# Designing a minibinder against a head decoration protein

The surface our binder covers is made mostly of loops, with a few short stretches of strand. It offers many glycines, serines and threonines, which leave the backbone accessible, and an aromatic patch formed by a phenylalanine and a tryptophan. It belongs to a Nocardia protein annotated as bacteriophage lambda head decoration protein D, and the sequence may be just one domain.

Target sequence: MPHLFISGQYFLASGMTKNGTRKMTAAMTEVPDWTADTAGYPGSVLVGNALKVQGAKAGASLVANVTFAGGSSNPSQQAQLMVNGVQVATSGPVSGTSGVLIISGTADLKDGDLITVQAQCTASFSGWESTIQAGTGTFVRIS

The binder is a 78-residue protein with three helices.

Starting sequence: MTLEEAAAEAKKDRGSARALAEMLRNFLKNPPKDFRKAKKLNEKYGEKENIKEVREIYREPEEEAKKALKELEEALGQ

Computed backbone of the complex, before any changes:
Amino acid sequence: MPHLFISGQYFLASGMTKNGTRKMTAAMTEVPDWTADTAGYPGSVLVGNALKVQGAKAGASLVANVTFAGGSSNPSQQAQLMVNGVQVATSGPVSGTSGVLIISGTADLKDGDLITVQAQCTASFSGWESTIQAGTGTFVRIS
Amino acid sequence: MTLEEAAAEAKKDRGSARALAEMLRNFLKNPPKDFRKAKKLNEKYGEKENIKEVREIYREPEEEAKKALKELEEALGQ
């Protein structure tokens, strides 16, 4: 492909999927361990636990699903999308021992911006929180 | 608060102790779907596989619930 990212405007749609599981806690904390979704979004790049924005786009779409399971005694869970540590969208709380937190929003994204996910789960007792599931059911995408 | 801490607090009041004990009995008798799935995996693979989901979803909550329930029942004279 002779296509080059030189001067001018470009924006690369990209994504990541959760690598391994993560038991949530009551604190709204960063969700670690992701794999770049290069099969669905060629050229996707991570920096640590963040999806790296490549190019720039005003009003870019950000979407995420956080699949959770294994909670006890009807916990409540919520997740949010962060751009450089600033919240840009949230799922709102969802009660249940399993389900999906769905996050959708827009933001003006610039080259090098870092997209992360934070999550929390409020359970009857500490240690009874639900667990974020690995794989294609837990993802972040920008377009 | 942990379940251990909740049980210790509940023992200070007989009504609270009964309520928590009943909740734990119901949890152990009719556990959630994912707990039941993890229990089946534990029976199939056993402790030596040390599967993180089985430990976190099934073994740890079950152990905590059984321990707390035993303590509450002893306090209630049951």
């Amino acid at each position: 492909m002779p296509h080059l990212f030189i001067s001018g405007q470009y924006f690369l749609a990209s994504g990541m999927t959760k690598n391994g599981t993560r038991k949530m806690t009551a604190a709204m904390t960063e969700v670690p361990d992701w794999t770049a979704d290069t099969a669905g979004y060629p050229g996707s790049v991570l920096v640590g636990n963040a999806l790296k924005v490549q190019g720039a786009k005003a009003g870019a779409s950000l979407v995420a699903n956080v699949t959770f399971a294994g909670g006890s005694s009807n916990p409540s869970q919520q997740a949010q999308l962060m751009v450089n540590g600033v919240q840009v969208a949230t799922s709102g709380p969802v009660s249940g021992t399993s389900g999906v937190l769905i996050i959708s929003g827009t933001a003006d994204l610039k080259d090098g911006d870092l997209i992360t996910v934070q999550a929390q789960c409020t359970a009857s007792f500490s240690g009874w929180e639900s667990t974020i599931q690995a794989g294609t059911g837990t993802f972040v995408r920008i377009s | 608060m942990t379940l251990e801490e909740a049980a210790a607090e509940a023992k200070k009041d007989r009504g609270s102790a009964r309520a928590l004990a009943e909740m734990l009995r119901n949890f152990l008798k009719n556990p959630p779907k994912d707990f039941r799935k993890a229990k089946k995996l534990n029976e199939k693979y056993g402790e030596k596989e040390n599967i993180k989901e089985v430990r976190e979803i099934y073994r740890e909550p079950e152990e905590e619930a059984k321990k707390a329930l035993k303590e509450l029942e002893e306090a209630l004279g049951q």

All structures and shifts in binding here are computed, and none has been confirmed by measurement.

At the start, binder L3, A6, M23, F27 and A65 gather around the target's aromatic pair, F125 and W128. Binder D34 and I57 lie against target G70, while binder E53 and E56 reach target T21 and K23, respectively. We compare each mutant with the template, meaning the best design so far.

## E64F

With E64F, the binder is predicted to hold the target more loosely. In the template, E64 on helix 3 hydrogen-bonds to target W128. Phenylalanine cannot replace that bond, which may explain the loss, although the mutant has no reliable pose to inspect. We keep the glutamate.

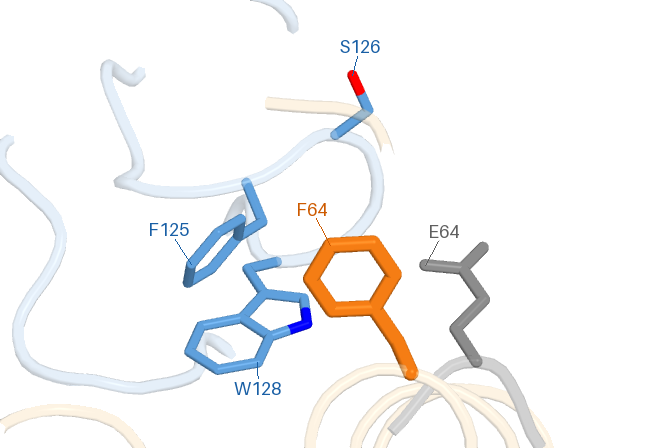
E64F beside target F125, S126 and W128, with the old side chain in gray, the new one in orange and target residues in blue. Each close-up shows one of several predicted models, with close polar atoms joined by dashes; the text follows the consensus of the predictions, so the two can differ.

## L24R

The L24R mutant's affinity is estimated to be lower than the template's. L24 on helix 2 only grazes target W128, and the mutant cannot be placed with confidence. So faint a contact explains little; perhaps a charged side chain disturbs the binder's own packing. Leucine stays.

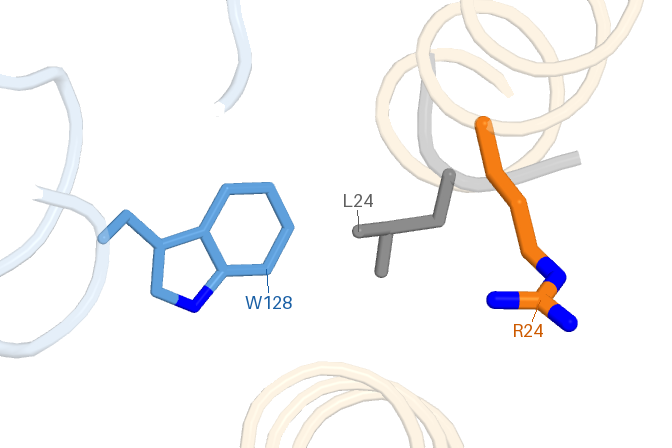
L24R near target W128, with the mutant laid onto the earlier design's pose.

## L3W

For L3W against the template, the computed outcome is negative for binding. L3 on helix 1 rests against target F125 and W128. Tryptophan is also hydrophobic, but much larger and more rigid, and may not fit here. No dependable pose emerges, and we retain L3.

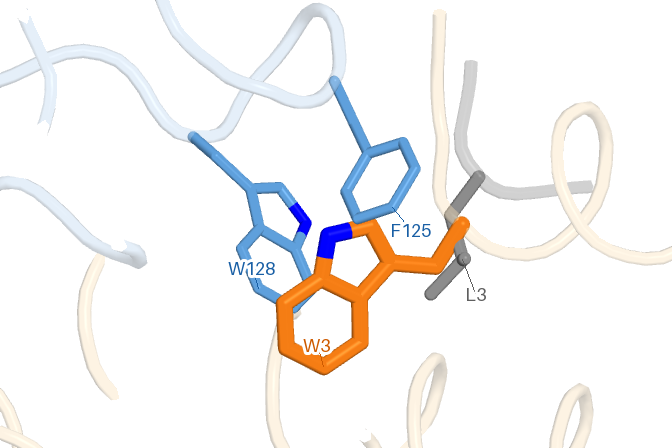
L3W near target F125 and W128, with the mutant laid onto the earlier design's pose.

## E64K and A65Q

If E64K and A65Q are made together, predicted affinity decreases. Both helix 3 positions meet target W128, E64 by a hydrogen bond and A65 by packing. Lysine cannot accept that bond, and glutamine needs more room than alanine. Either could be responsible, and the mutant's pose is uncertain. Neither change is kept.

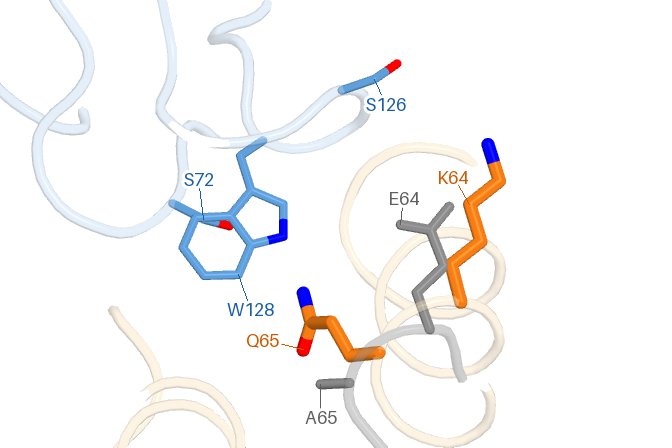
E64K and A65Q with target S72, S126 and W128.

## I57L

Once I57L is introduced, the binder is expected to bind far more tightly. I57 on helix 3 sits against target G70, whereas leucine meets T131, and the pose shifts. Binder F27 gains target S73, binder L41 reaches target G99, and binder D34 gives up G70 for a hydrogen bond to target T97.

Leucine branches farther from the backbone than isoleucine and suits helices better. The gain plausibly comes from reseating the whole binder. This mutant becomes the template.

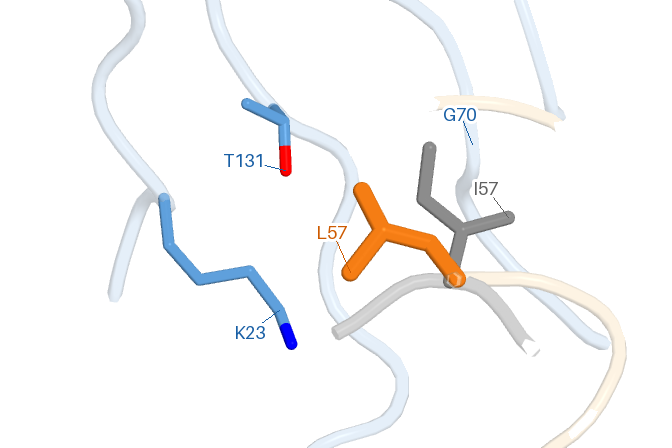
I57L with target K23, G70 and T131.

## M1I

The estimated affinity of M1I is far below the template's. M1, in the N-terminal loop, makes a backbone-to-backbone hydrogen bond with target S126. Isoleucine has the same backbone groups, yet yields no trustworthy pose. Its branching close to the main chain might hinder that pairing, but the contacts cannot settle this. Methionine remains.

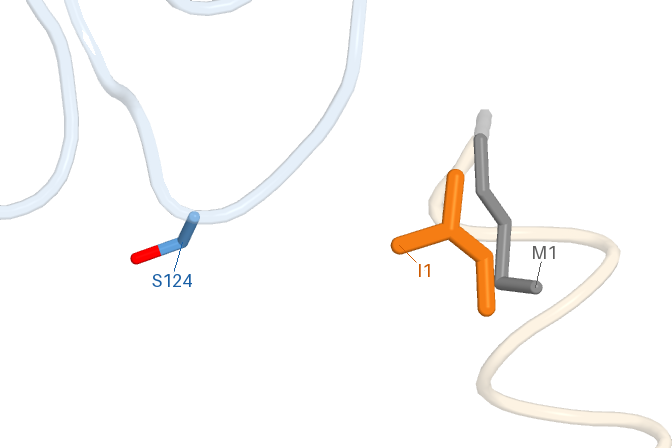
M1I near target S124.

## A6K and P61H

Computed against the template, A6K with P61H is strongly positive for binding. Position 6 on helix 1 touches target F125 as either residue. On helix 3, P61 lies against target S72 and W128; histidine preserves that packing and adds hydrogen bonds to S72 and the G127 backbone, which proline cannot donate.

Elsewhere, binder E47 reaches target G135, and binder N50 engages target Q133 and the A134 backbone. Binder F27, Y45 and L57 lose their respective contacts with target S73, T136 and T131. The histidine's bonds are an attractive explanation, but this mutant cannot separate the two changes. Both enter the template.

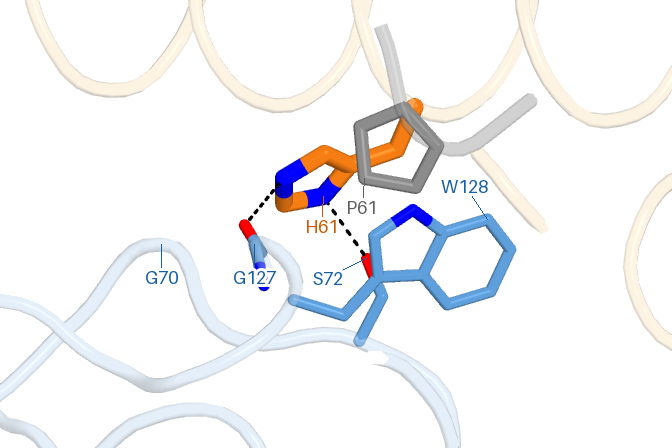
P61H with target G70, S72, G127 and W128.

## P31V

With P31V, predicted affinity increases. Neither residue at this helix 2 position makes lasting contact with the target. Binder V54 now settles against target G70, while binder Y58 loses its hydrogen bond to the G70 backbone. The effect seems indirect, perhaps because removing proline lets the helix adjust. We carry V31 forward.

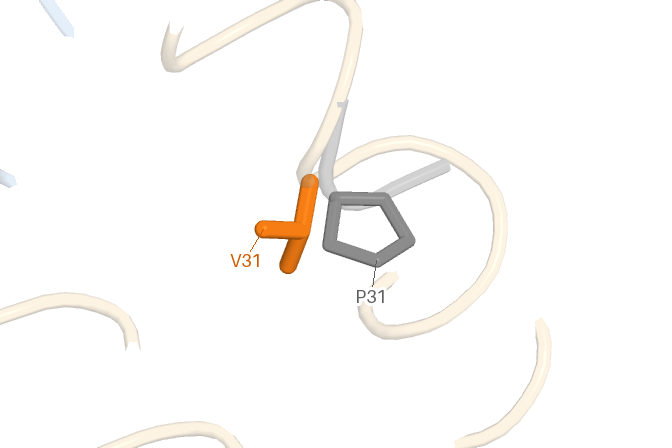
P31V, with no target residue close enough to be drawn.

## D34V

The D34V mutant is predicted to bind much as before. Aspartate and valine both lean on target T97 from helix 2, suggesting that the charge matters little here. Binder Y58 gains a contact with target G71, without apparent benefit. The template keeps D34.

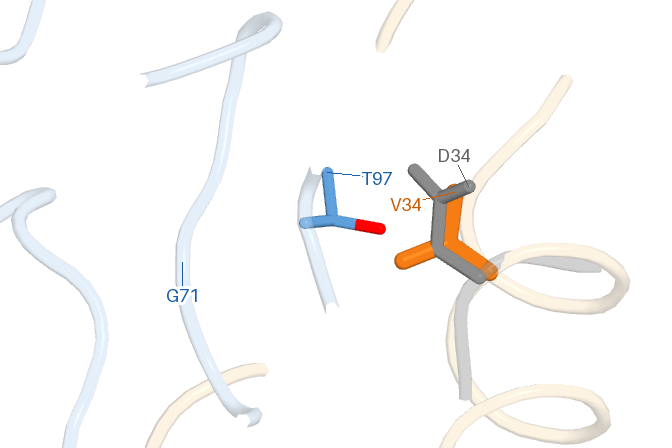
D34V with target G71 and T97.

## A38L and L57F

The affinity of A38L with L57F is estimated to be far lower than the template's. On helix 2, A38 brushes target A69 and S98, and leucine brushes A69 and Q133. On helix 3, L57 by now only skims target K23, G70 and T131, whereas phenylalanine presses against K23.

Binder N42 loses its hydrogen bond to target Q133, and binder A65 leaves target W128. The added bulk may push the surfaces out of register, though we cannot blame either change alone. Both are discarded.

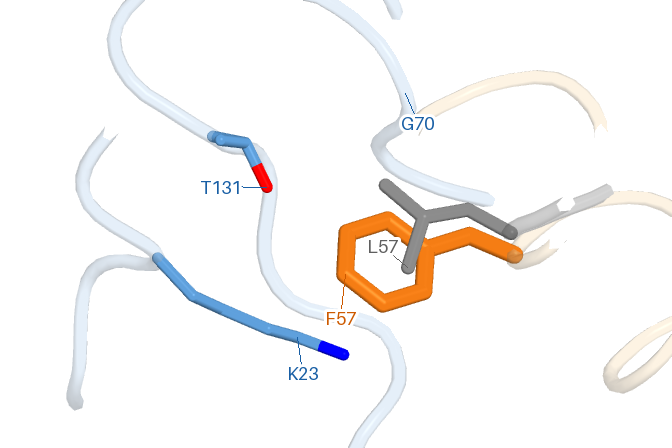
L57F with target K23, G70 and T131.

## M1E

For M1E, the computed outcome is essentially flat. Glutamate keeps the backbone hydrogen bond to target S126, although binder N50 loses its packing against target A134. Like methionine, and unlike isoleucine, glutamate is unbranched next to the backbone, so shape may matter more than charge here. We stay with M1.

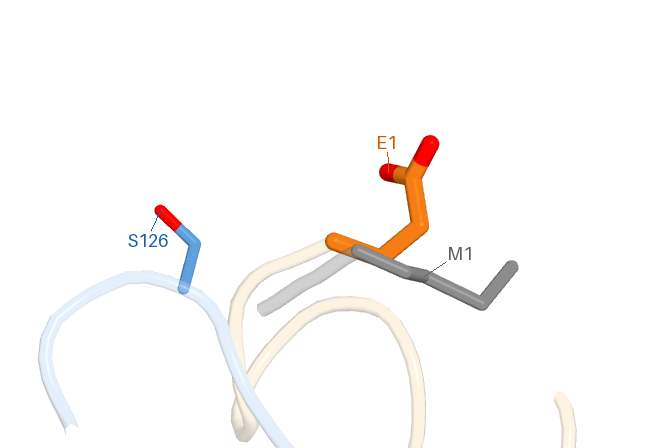
M1E with target S126.

## K6A and Y45I

If K6A and Y45I are combined, affinity is expected to stay put. Alanine still touches target F125, and isoleucine on helix 2 takes over the tyrosine's contact with target G137. Smaller nonpolar side chains seem sufficient for these contacts. The template is unchanged.

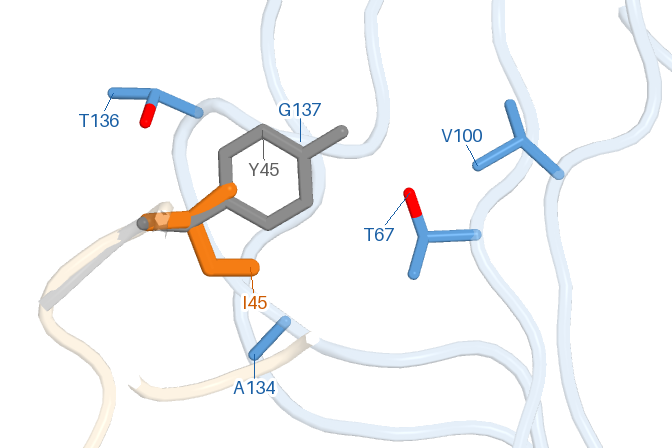
Y45I with target T67, V100, A134, T136 and G137.

## K37E

Once K37E is made, the binder is modelled as binding about as well as before. K37 on helix 2 hydrogen-bonds to the target S98 backbone, which glutamate merely approaches. Binder Y58 picks up target G71. The lysine's bond may be worth little, as is common where water competes. K37 is retained.

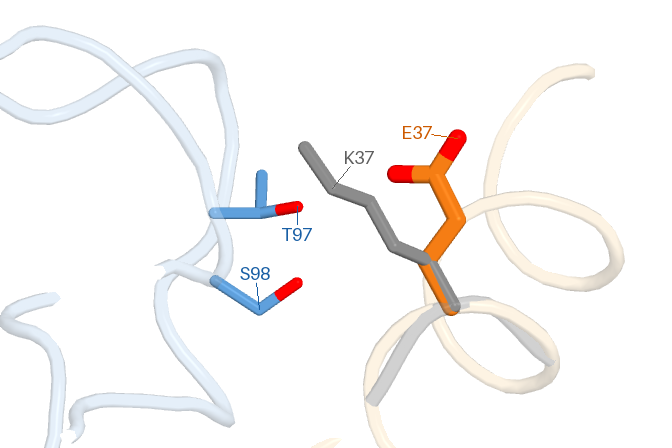
K37E with target T97 and S98.

## K6A

On its own, K6A has an estimated affinity close to the template's. Both residues contact target F125, so the rest of the lysine appears to add little. This points to P61H as the likely source of the earlier joint gain. The template keeps K6.

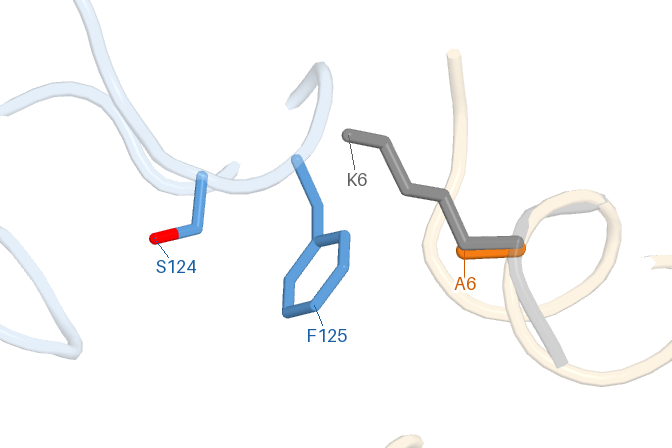
K6A with target S124 and F125.

## H61R

Computed against the template, H61R is about neutral for binding. Arginine keeps the hydrogen bonds to target S72 and G127 and the packing on W128, and adds bonds to the G70 and E129 backbones. However, it no longer packs against S72 and brings positive charge near target K23. Repulsion may offset the extra bonds. Histidine stays.

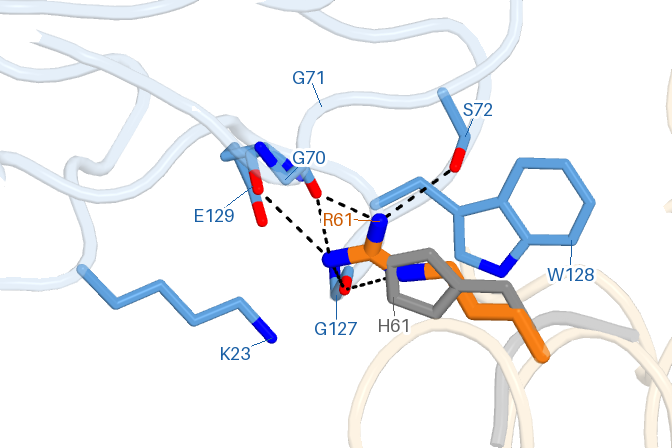
H61R with target K23, G70, G71, S72, G127, W128 and E129.

## K6R and E53D

With K6R and E53D together, predicted affinity hardly moves. Arginine keeps the contact with target F125 and adds a hydrogen bond to the S124 backbone. On helix 3, E53 packs against and hydrogen-bonds to target T21, while the shorter aspartate scarcely reaches T21 and T131. These effects may cancel, or both may be small. Neither change is adopted.

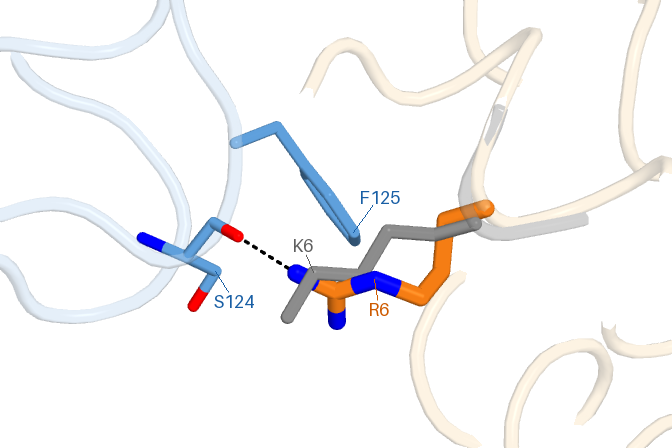
K6R with target S124 and F125.

## The resulting design

The best design carries A6K, P31V, I57L and P61H. It is predicted to bind far better than the start, with a confidently modelled interface.

Final sequence: MTLEEKAAEAKKDRGSARALAEMLRNFLKNVPKDFRKAKKLNEKYGEKENIKEVRELYREHEEEAKKALKELEEALGQ

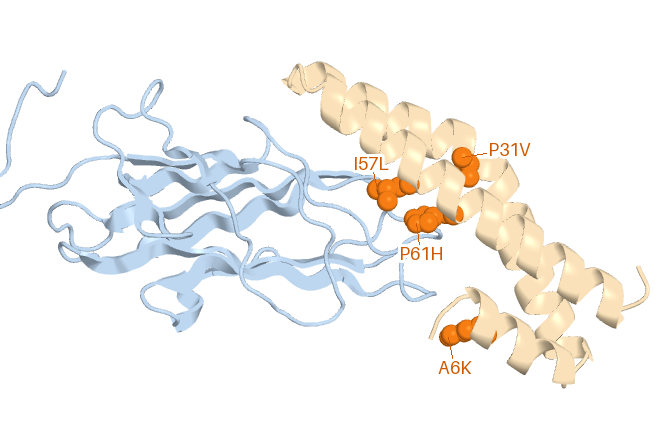
The whole final complex, with the target in pale blue, the binder in pale orange and the side chains that differ from the start as orange spheres.

## What this target wants from a binder

The predictions favor a hydrophobic cradle for target F125 and W128, built from binder L3, L20, M23, F27 and A65, with E64 hydrogen-bonding to W128. Beside it, they favor a hydrogen-bond donor, histidine or arginine, at binder position 61, facing target S72 and G127. Binder position 1 pairs with the target S126 backbone and accepts methionine or glutamate.

Across the rest of the surface, binder L41, V54 and Y58 provide packing, while N42 and N50 bond to target Q133 and A134. Leucine at binder position 57 and valine at 31 are favored, apparently for how they seat the binder. Positions 6, 34, 37, 45 and 53 tolerate the alternatives tried.

The predictions argue against isoleucine at binder position 1, tryptophan at 3, arginine at 24 and phenylalanine at 64, and against the pairs E64K with A65Q and A38L with L57F. Overall, they favor a close fit and well-placed hydrogen bonds over added bulk.